# A minibinder on a bacterial 2'-5' RNA ligase family protein

The target is a bacterial protein of the 2'-5' RNA ligase family, or possibly a single domain of one. The binder is an 80-residue minibinder built from short helices.

Target sequence: MNIRIQLSLFVPAHQRDLVEPVRRLLDPVQASLIPAHVTLCREDELVNLTSIELAARLGATEATPLKLVFGAPEVFQGHGVLLPCVGGAAEFQRLRRWVLGNISARSHPPHITLAHPRNPKADGNTPGNLDSLSSELEITFFEVSRIQQRAGLAWQVLEQFALGGAPHSDA

Starting binder sequence: SYQAARAEQETQDFLRFLQREDPDLAEEVAELVEEVGVEAFAEAIEALDNQLPEGGAEDGEEYFHQILELLEAKRAALAQ

Predicted starting complex, target first:
């Protein structure tokens, strides 16, 4: 059974309209498998960490909601389209190192993928419809999600951890 | 030549994208490309793309790993 586990930062619902229409146009297959996100930790980085250990580290973090600023789309001529991070990466890297328990953890640059390199025949793999993403996008991520994919199916959320969450609501 | 320049440009675009997605994998692929050449890299991408269904690969990360496997097989074949 091909099972993959990752930690992901999903674009919050109130900001999804900033990117999801472009993702659905450029890469409808991937958009059907996972919502817009920034990958915090990939499966190879998590291979020696249990779900209990991850929950303990994520519950003990002092991290607040993670504010990232993304620049103009970068297009790689049929090999992908992404939104690069131009602000907030240092806090992202601190959260990564905290979760992984490794001060030497490699600095993985945050980004939002709009189209993956996979089908050069797909109309969405061309740069035609990026005008709605013209400048800078500030997105605040309020939770880390532990997600699982089985056999190439849609990713499923197994568990979520609030960043800077209070024990109870102020509402 | 024009074809050689295009292959080099496409290789660099792929590696730049992969560097943003997965820097460790990008380094592995770059080292293999130096061993087997950009033409072998372009062949690997074309071979994989020709096998993909109309909607493309289900998983962009798996696509990158399949490229790595094809390059490793090419390196092994050159050593024969």
């Amino acid at each position: 059974m091909n099972i993959r586990i990752q930690l992901s930062l999903f674009v919050p619902a109130h900001q999804r309209d900033l990117v999801e229409p472009v993702r659905r146009l450029l890469d409808p297959v991937q958009a059907s498998l996972i919502p817009a996100h920034v990958t915090l930790c990939r499966e190879d980085e998590l291979v020696n960490l249990t779900s209990i250990e991850l929950a303990a580290r994520l519950g003990a973090t002092e991290a607040t909601p993670l504010k990232l600023v993304f620049g103009a789309p970068e297009v790689f001529q049929g090999h992908g389209v992404l939104l690069p991070c131009v602000g907030g990466a240092a806090e992202f890297q601190r959260l990564r190192r905290w979760v992984l328990g490794n001060i030497s953890a490699r600095s993985h640059p945050p980004h939002i993928t709009l189209a993956h390199p996979r089908n050069p025949k797909a109309d969405g793999n061309t740069p035609g419809n990026l005008d709605s993403l013209s400048s800078e996008l500030e997105i605040t991520f309020f939770e880390v999600s532990r997600i699982q994919q089985r056999a190439g199916l849609a990713w499923q959320v197994l568990e979520q951890f609030a960043l800077g969450g209070a024990p109870h609501s102020d509402a | 030549s024009y074809q050689a320049a295009r292959a080099e440009q496409e290789t660099q675009d792929f590696l730049r994208f992969l560097q943003r997605e997965d820097p460790d994998l990008a380094e592995e692929v770059a080292e293999l490309v130096e061993e087997v050449g950009v033409e072998a890299f372009a062949e690997a991408i074309e071979a994989l793309d020709n096998q993909l269904p109309e909607g493309g690969a289900e998983d962009g990360e798996e696509y990158f790993h399949q490229i790595l496997e094809l390059l490793e097989a090419k390196r092994a074949a050159l050593a024969q």

The structures and the outcomes below are all computed by a structure prediction model, and no experiment has tested them.

The site mixes several kinds of surface. Phe76, Leu82, Pro84 and Pro109 offer nonpolar area, with His79 and His111 nearby. Arg4, Arg42, Arg106 and Arg118 bring positive charge, while Glu43, Asp44 and Glu74 bring negative charge. Each mutant below is compared with the working design, meaning the best binder up to that point. The starting binder had no confidently predicted pose, so its contacts can't be described.

## Helix 1 and the surface around Phe76

The first mutant combined Thr11Ala and Arg20Phe, both on the binder's helix 1, with Glu61Gln on helix 4. It was predicted to bind the target far more tightly than the starting design, and it became the working design. Phe20 now lay against the target's Phe76, Leu82, Pro84, Pro109 and His111. Ala11 had no lasting contact, and Gln61 only grazed Arg4 and Arg42. An aromatic side chain probably suits this largely nonpolar patch, though the three substitutions were never separated.

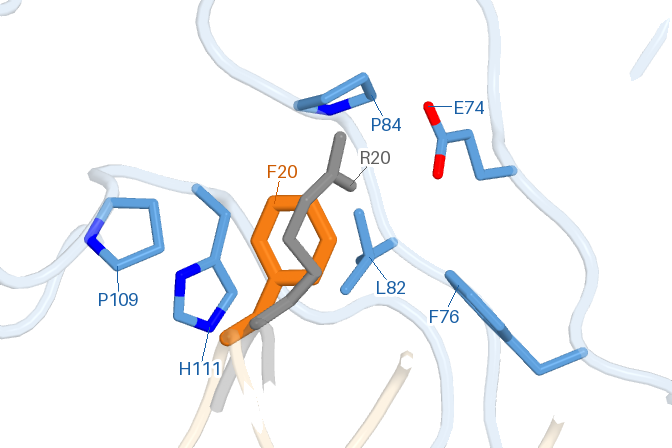
Arg20Phe, with the old side chain in gray, the new one in orange, and target residues Glu74, Phe76, Leu82, Pro84, Pro109 and His111 in blue. Here and below, any dashes link polar atoms that lie close in one sampled model; the text follows the consensus of the predictions, so the two can differ.

The second mutant carried Phe20Lys, Asp22Tyr and Asp49Glu. In the working design, Phe20 filled the patch just described, Asp22 in the following loop formed a salt bridge with the target's Arg42, and Asp49 on helix 3 rested against Pro120. Judged against the working design, the trio was predicted to confer much diminished binding, so it was dropped. The binder settled in a different pose. Lys20 touched nothing steadily, Tyr22 moved to Leu153 and Ala154, and Glu49 paired with Arg150. A charged lysine is likely a poor match for the nonpolar patch.

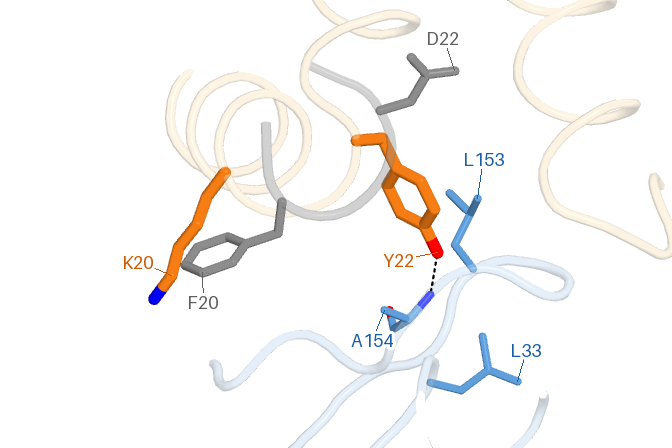
Phe20Lys and Asp22Tyr, with the old binder laid onto the new pose and target residues Leu33, Leu153 and Ala154 shown.

## The turn into helix 2, and its neighbors

Pro23Leu, Ile45Ala and Phe64Leu came next. Pro23, at the start of helix 2, sat against the target's Arg106 and His108. Ile45 on helix 3 lightly touched His79, and Phe64 on helix 4 covered Pro117. The model expected these substitutions to leave a much weaker binder, and the working design stood. Leu23 made only slight contact with Ser107, while Ala45 and Leu64 had no steady contact. Glu10 also lost its hydrogen bond to His79. The smaller side chains at 45 and 64 may simply reach less of the target.

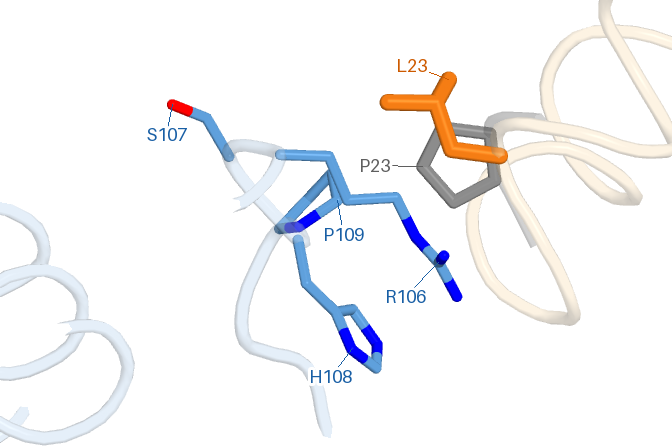
Pro23Leu beside target residues Arg106, Ser107, His108 and Pro109.

Another mutant paired Phe17Leu with Pro23Asp. Phe17, on helix 1, touched a broad stretch of the target: Phe76, His79, Gly80, Leu82, Thr113, His116 and Pro117. Pro23 still leaned on Arg106 and His108. This variant was predicted to bind less tightly than the working design, and it was not kept. Leu17 held on to only Phe76, His79 and Pro117, and the side chain of Asp23 hydrogen-bonded to the backbone of Ser107. Arg16 gained a salt bridge with Glu74, which evidently didn't compensate. Leucine's smaller surface could be part of the reason, but the Pro23 change is equally a candidate.

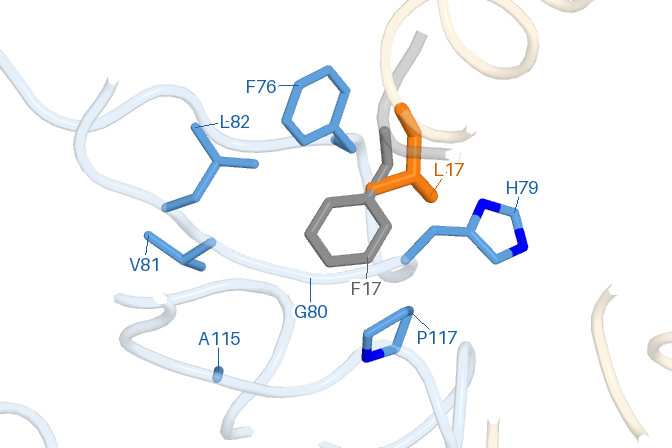
Phe17Leu beside target residues Phe76, His79, Gly80, Val81, Leu82, Ala115 and Pro117.

Arg16Glu and Phe20Gln were then tried together on helix 1. Arg16 lay along the target's Phe76, and Phe20 occupied the nonpolar patch. Judged against the working design, the pair was predicted to confer far poorer binding, and neither substitution was carried forward. The model no longer placed the binder with confidence, so there are no new contacts to read. Polar glutamine probably gives the patch less than phenylalanine does, although Arg16Glu may share the blame.

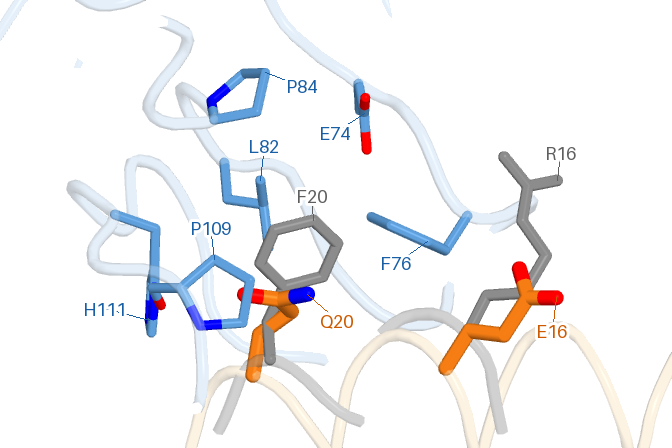
Phe20Gln and Arg16Glu beside target residues Glu74, Phe76, Leu82, Pro84, Pro109 and His111.

## Arg106 and the loop near Arg4 and Arg118

The following mutant held Glu27Asp on helix 2 and Glu58His in the loop before helix 4. Glu27 formed a salt bridge with the target's Arg106, and Glu58 brushed Leu33 and Arg118. Together the substitutions were predicted to leave a stronger binder, and both entered the working design. Asp27 kept the salt bridge, and the backbone of His58 hydrogen-bonded to Gln30. These modest changes don't clearly explain the gain.

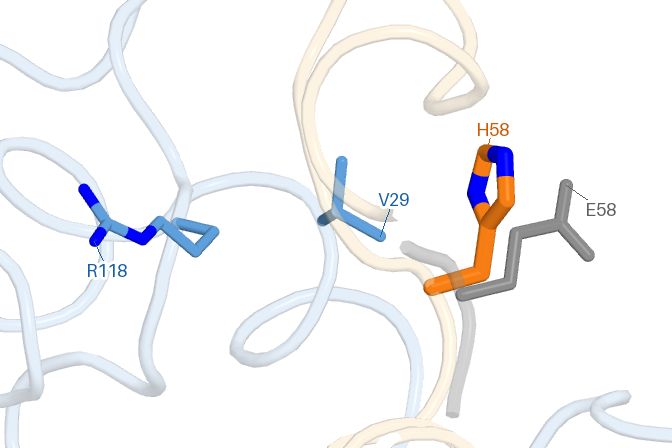
Glu58His beside target residues Val29 and Arg118.

Ile45Val and Asp59Glu were both conservative. Ile45 touched His79 lightly, and Asp59, in the same loop as residue 58, formed a salt bridge with the target's Arg4. The variant was predicted to bind about as tightly as the working design, which stayed as it was. Val45 kept the light contact, and Glu59 kept the salt bridge while also reaching Gln149. Preserving the negative charge opposite Arg4 is a plausible reason so little changed.

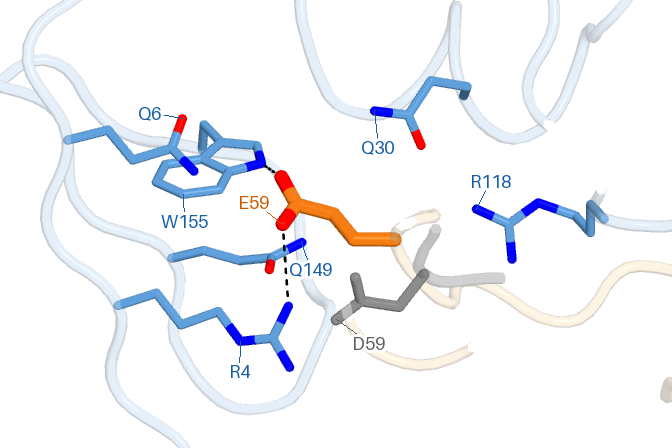
Asp59Glu beside target residues Arg4, Gln6, Gln30, Arg118, Gln149 and Trp155.

A four-part mutant brought Phe20Tyr, Glu21Gln, Pro23Ile and Asp59Pro. Beforehand, Phe20 filled its patch, Glu21 hydrogen-bonded to His111 and Thr113, Pro23 touched Arg106 and His108, and Asp59 paired with Arg4. Judged against the working design, the set was predicted to confer greatly diminished binding, and it was set aside. The pose shifted. Tyr20 stayed in the patch and added a hydrogen bond to Glu74, but Gln21 turned to Arg42, Ile23 met only Ser107, and Pro59 had no steady contact. Proline has no charge to offer Arg4, which may be one of several causes.

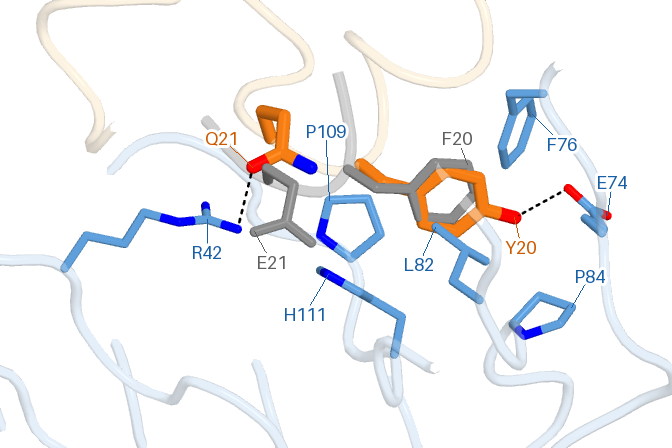
Phe20Tyr and Glu21Gln beside target residues Arg42, Glu74, Phe76, Leu82, Pro84, Pro109 and His111.

## Position 21, between Arg42 and His111

Glu21Leu, at the end of helix 1, was combined with Gly56Ala in the loop before helix 4. Glu21 hydrogen-bonded to the target's His111 and Thr113, and Gly56 sat lightly near Arg118 and Asn119. The prediction was a much weaker binder, and the working design was retained. Leu21 still lay against His111, but its side chain could not hydrogen-bond. Ala56 lost its slight contact, and Asp24 lost a salt bridge with Arg42. Swapping a charged group for a greasy one in this polar spot probably hurt, though Gly56Ala can't be ruled out.

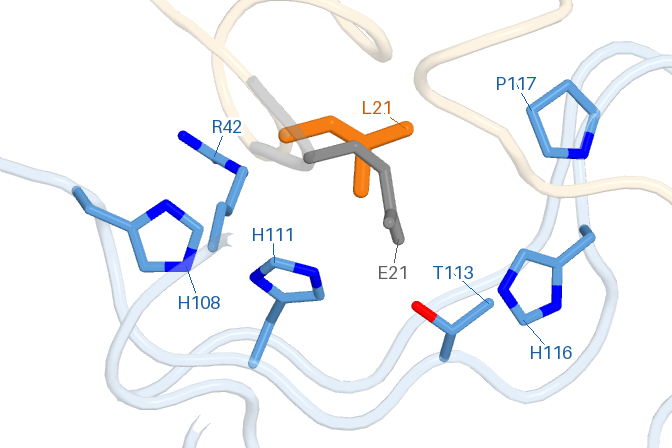
Glu21Leu beside target residues Arg42, His108, His111, Thr113, His116 and Pro117.

Position 21 changed again in a mutant with Glu10Tyr, Arg16Glu, Glu21Trp and Asp49Asn. Glu10 hydrogen-bonded to His79, Arg16 now formed a salt bridge with Glu74, Glu21 bonded to His111 and Thr113, and Asp49 lightly touched Arg118. This variant was predicted to bind far less tightly than the working design and went no further. Tyr10 stayed near His79, Trp21 spread over Arg42 and His116, and Asn49 met Pro120. Glu16 kept its contact with Phe76 but lost the salt bridge. Two negative charges, Glu16 and the target's Glu74, would be expected to repel, but four changes came at once.

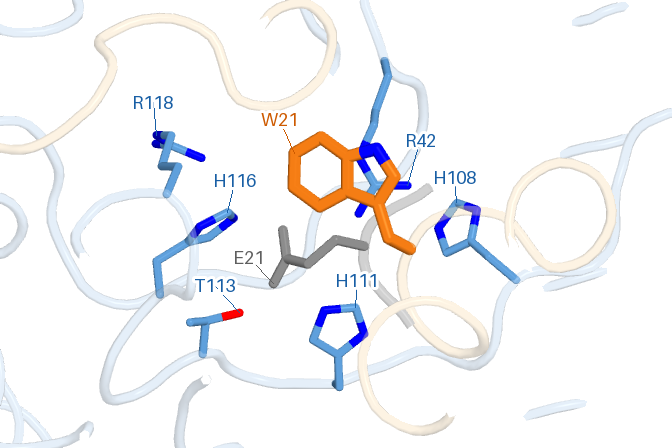
Glu21Trp beside target residues Arg42, His108, His111, Thr113, His116 and Arg118.

Asp13Leu and Asp49Gln followed. Asp13, on helix 1, lay against the target's Phe76 and Gln77, and Asp49 remained close to Arg118. Judged against the working design, the pair was predicted to confer no real change in binding, so it was not adopted. Leu13 touched the same two residues, and Gln49 moved to Pro120. Asp24 lost its salt bridge with Arg42, while two backbone hydrogen bonds appeared elsewhere. Those shifts may roughly cancel.

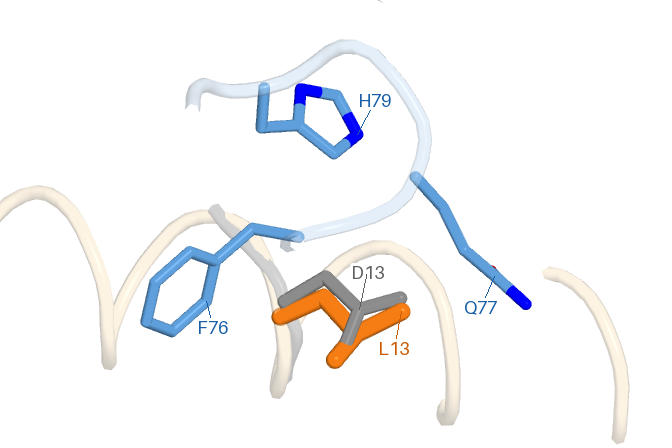
Asp13Leu beside target residues Phe76, Gln77 and His79.

Two helix 1 substitutions, Phe14Tyr and Glu21Asp, formed another mutant. Phe14 rested on His79, and Glu21 hydrogen-bonded to His111 and Thr113. The result was predicted to be a stronger binder, and both substitutions joined the working design. The pose shifted: Tyr14 met Pro117, with its side chain hydrogen-bonding to the backbone of Arg118, and Asp21 hydrogen-bonded to His116. Tyrosine adds a polar hydroxyl to an aromatic ring, which may have helped, but the pair was not separated.

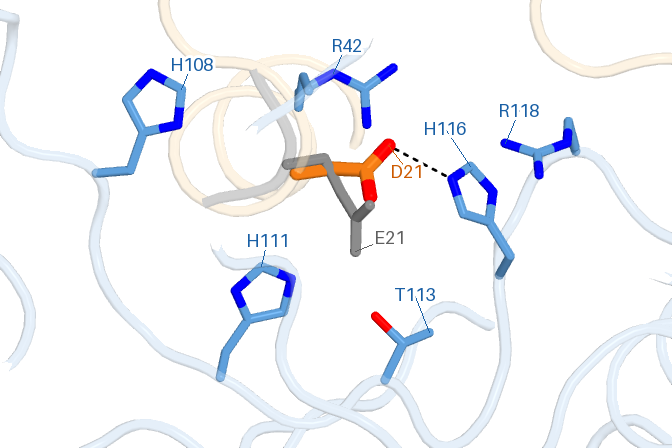
Glu21Asp beside target residues Arg42, His108, His111, Thr113, His116 and Arg118.

## Positions 13, 17 and 58

The next combination was Asp13Asn, Asp27Glu and His58Glu. Asp13 touched Phe76 and Gln77 and hydrogen-bonded to the backbone of Gln77. Asp27 paired with Arg106, and His58 skimmed Arg118. This variant was predicted to bind less tightly than the working design, which went unchanged. Asn13 kept only Phe76, Glu27 preserved the salt bridge, and Glu58 made slight contact with Arg118, Ala151 and Gly152. Losing the Gln77 hydrogen bond may have contributed, but the contacts don't settle the matter.

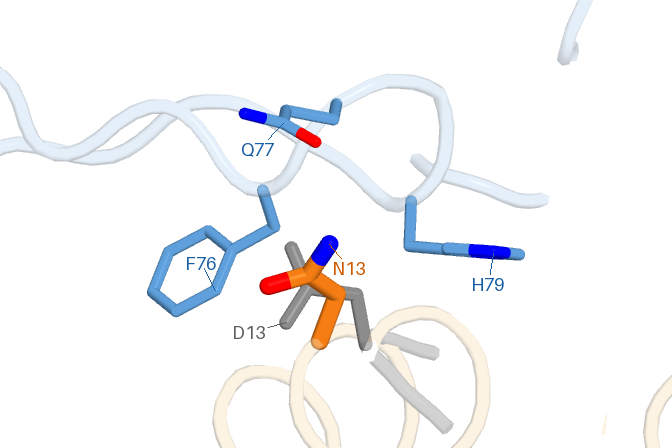
Asp13Asn beside target residues Phe76, Gln77 and His79.

Asp13Asn and His58Glu then reappeared, this time with Phe17Met and Asp21Glu. Phe17 touched Phe76, Gly80, Leu82, His116 and Pro117, and Asp21 hydrogen-bonded to His116. Judged against the working design, the four together were predicted to confer improved binding, and all were carried forward. In a shifted pose, Met17 covered Phe76, His79 and Pro117, Glu21 hydrogen-bonded to His111, and Glu58 sat against Gly152. Asn13 touched Phe76 and Gln77, and Glu10 regained its hydrogen bond to His79. Methionine is nonpolar and flexible, so it may fit this surface well, but no single change can claim the gain.

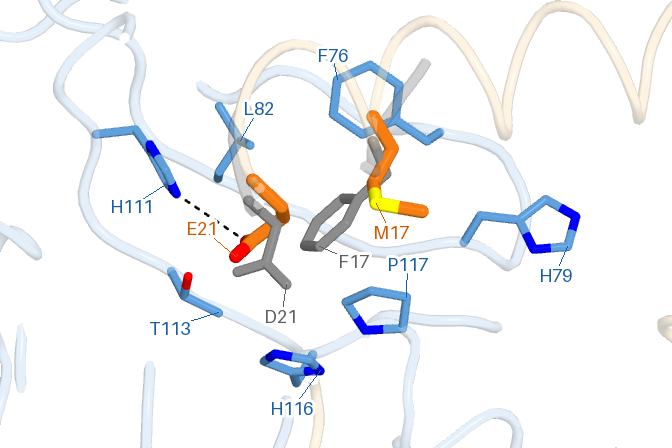
Phe17Met and Asp21Glu beside target residues Phe76, His79, Leu82, His111, Thr113, His116 and Pro117.

## Across helices 1 to 4

Arg16Met, Pro23Ser and Phe64Trp touched three helices. Arg16 formed a salt bridge with Glu74 and lay along Phe76, Pro23 sat against Arg106, and Phe64 covered Pro117. The model predicted a far weaker binder, and the substitutions were discarded. Met16 kept Phe76 but not the salt bridge, Ser23 had only slight contact with Ser107, and Trp64 stayed on Pro117. Methionine has no charge to pair with Glu74, a likely contributor.

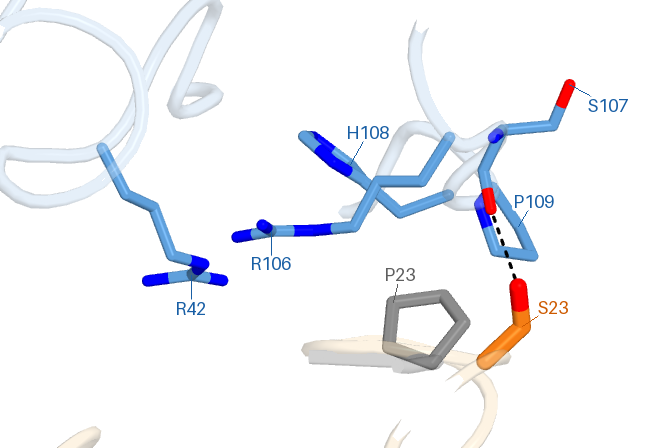
Pro23Ser beside target residues Arg42, Arg106, Ser107, His108 and Pro109.

Phe20Gln returned alongside Asp24Gln on helix 2 and Ile45Phe on helix 3. Phe20 lay across Glu74, Phe76, Leu82, Pro84, Pro109 and His111, Asp24 formed a salt bridge with Arg106, and Ile45 rested on His79. The variant was predicted to bind far less tightly than the working design, and it was rejected. No confident placement remained, so the new contacts are unknown. As in the earlier Phe20Gln mutant, a polar side chain had replaced the ring in the nonpolar patch, a probable factor in both.

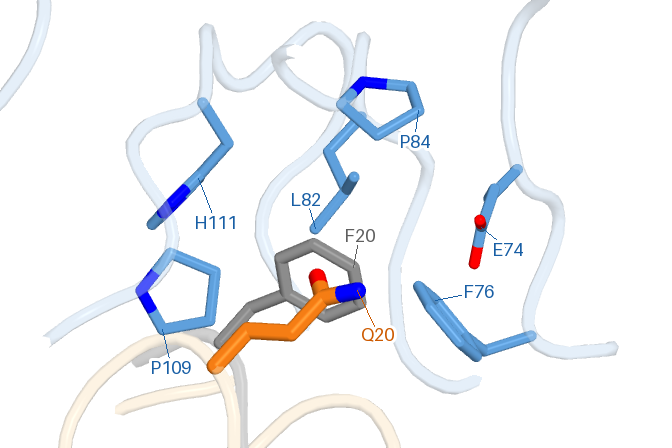
Phe20Gln laid onto the earlier design's pose, beside target residues Glu74, Phe76, Leu82, Pro84, Pro109 and His111.

## The best design and what the site wants

The best design overall was the one that gained Asn13, Met17, Glu21 and Glu58, on top of Ala11, Tyr14, Phe20, Asp27 and Gln61 from earlier rounds. It is predicted to bind far better than the starting binder.

Final binder sequence: SYQAARAEQEAQNYLRMLQFEDPDLADEVAELVEEVGVEAFAEAIEALDNQLPEGGAEDGQEYFHQILELLEAKRAALAQ

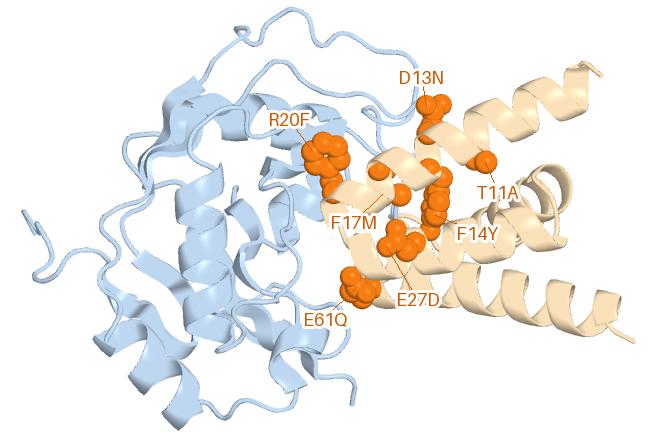
The whole final complex, with the target in pale blue, the binder in pale orange, and the side chains that differ from the start as orange spheres.

The predictions favor an aromatic, nonpolar side chain at binder position 20, against Phe76, Leu82, Pro84, Pro109 and His111. Every mutant that replaced Phe20, whether with Lys, Gln or Tyr, fared far worse, though always with other changes alongside. Position 17 also favors nonpolar bulk, and Met appeared in a stronger mutant.

Charge should match the target. Arg16 faces Glu74, and all three mutants that replaced it fell far behind. Acidic residues suit positions 22, 24 and 27, facing Arg42 and Arg106, and position 59, facing Arg4. At 27 and 59, both Asp and Glu kept the salt bridge. Position 21 favors Asp or Glu; mutants with Gln, Leu or Trp there were all much weaker.

Pro23 is best left alone, since Leu, Asp, Ile and Ser all came in weaker mutants. Phe64, over Pro117, also looks worth keeping, on thinner evidence. Position 13 seems more forgiving: Leu cost little, and Asn appeared in both a weaker and a stronger mutant. The things to avoid are polar or charged groups in the Phe76 patch, lost or reversed charges opposite the target's charged residues, and greasy side chains at position 21. Because nearly every substitution traveled with others, these are leanings to test one at a time.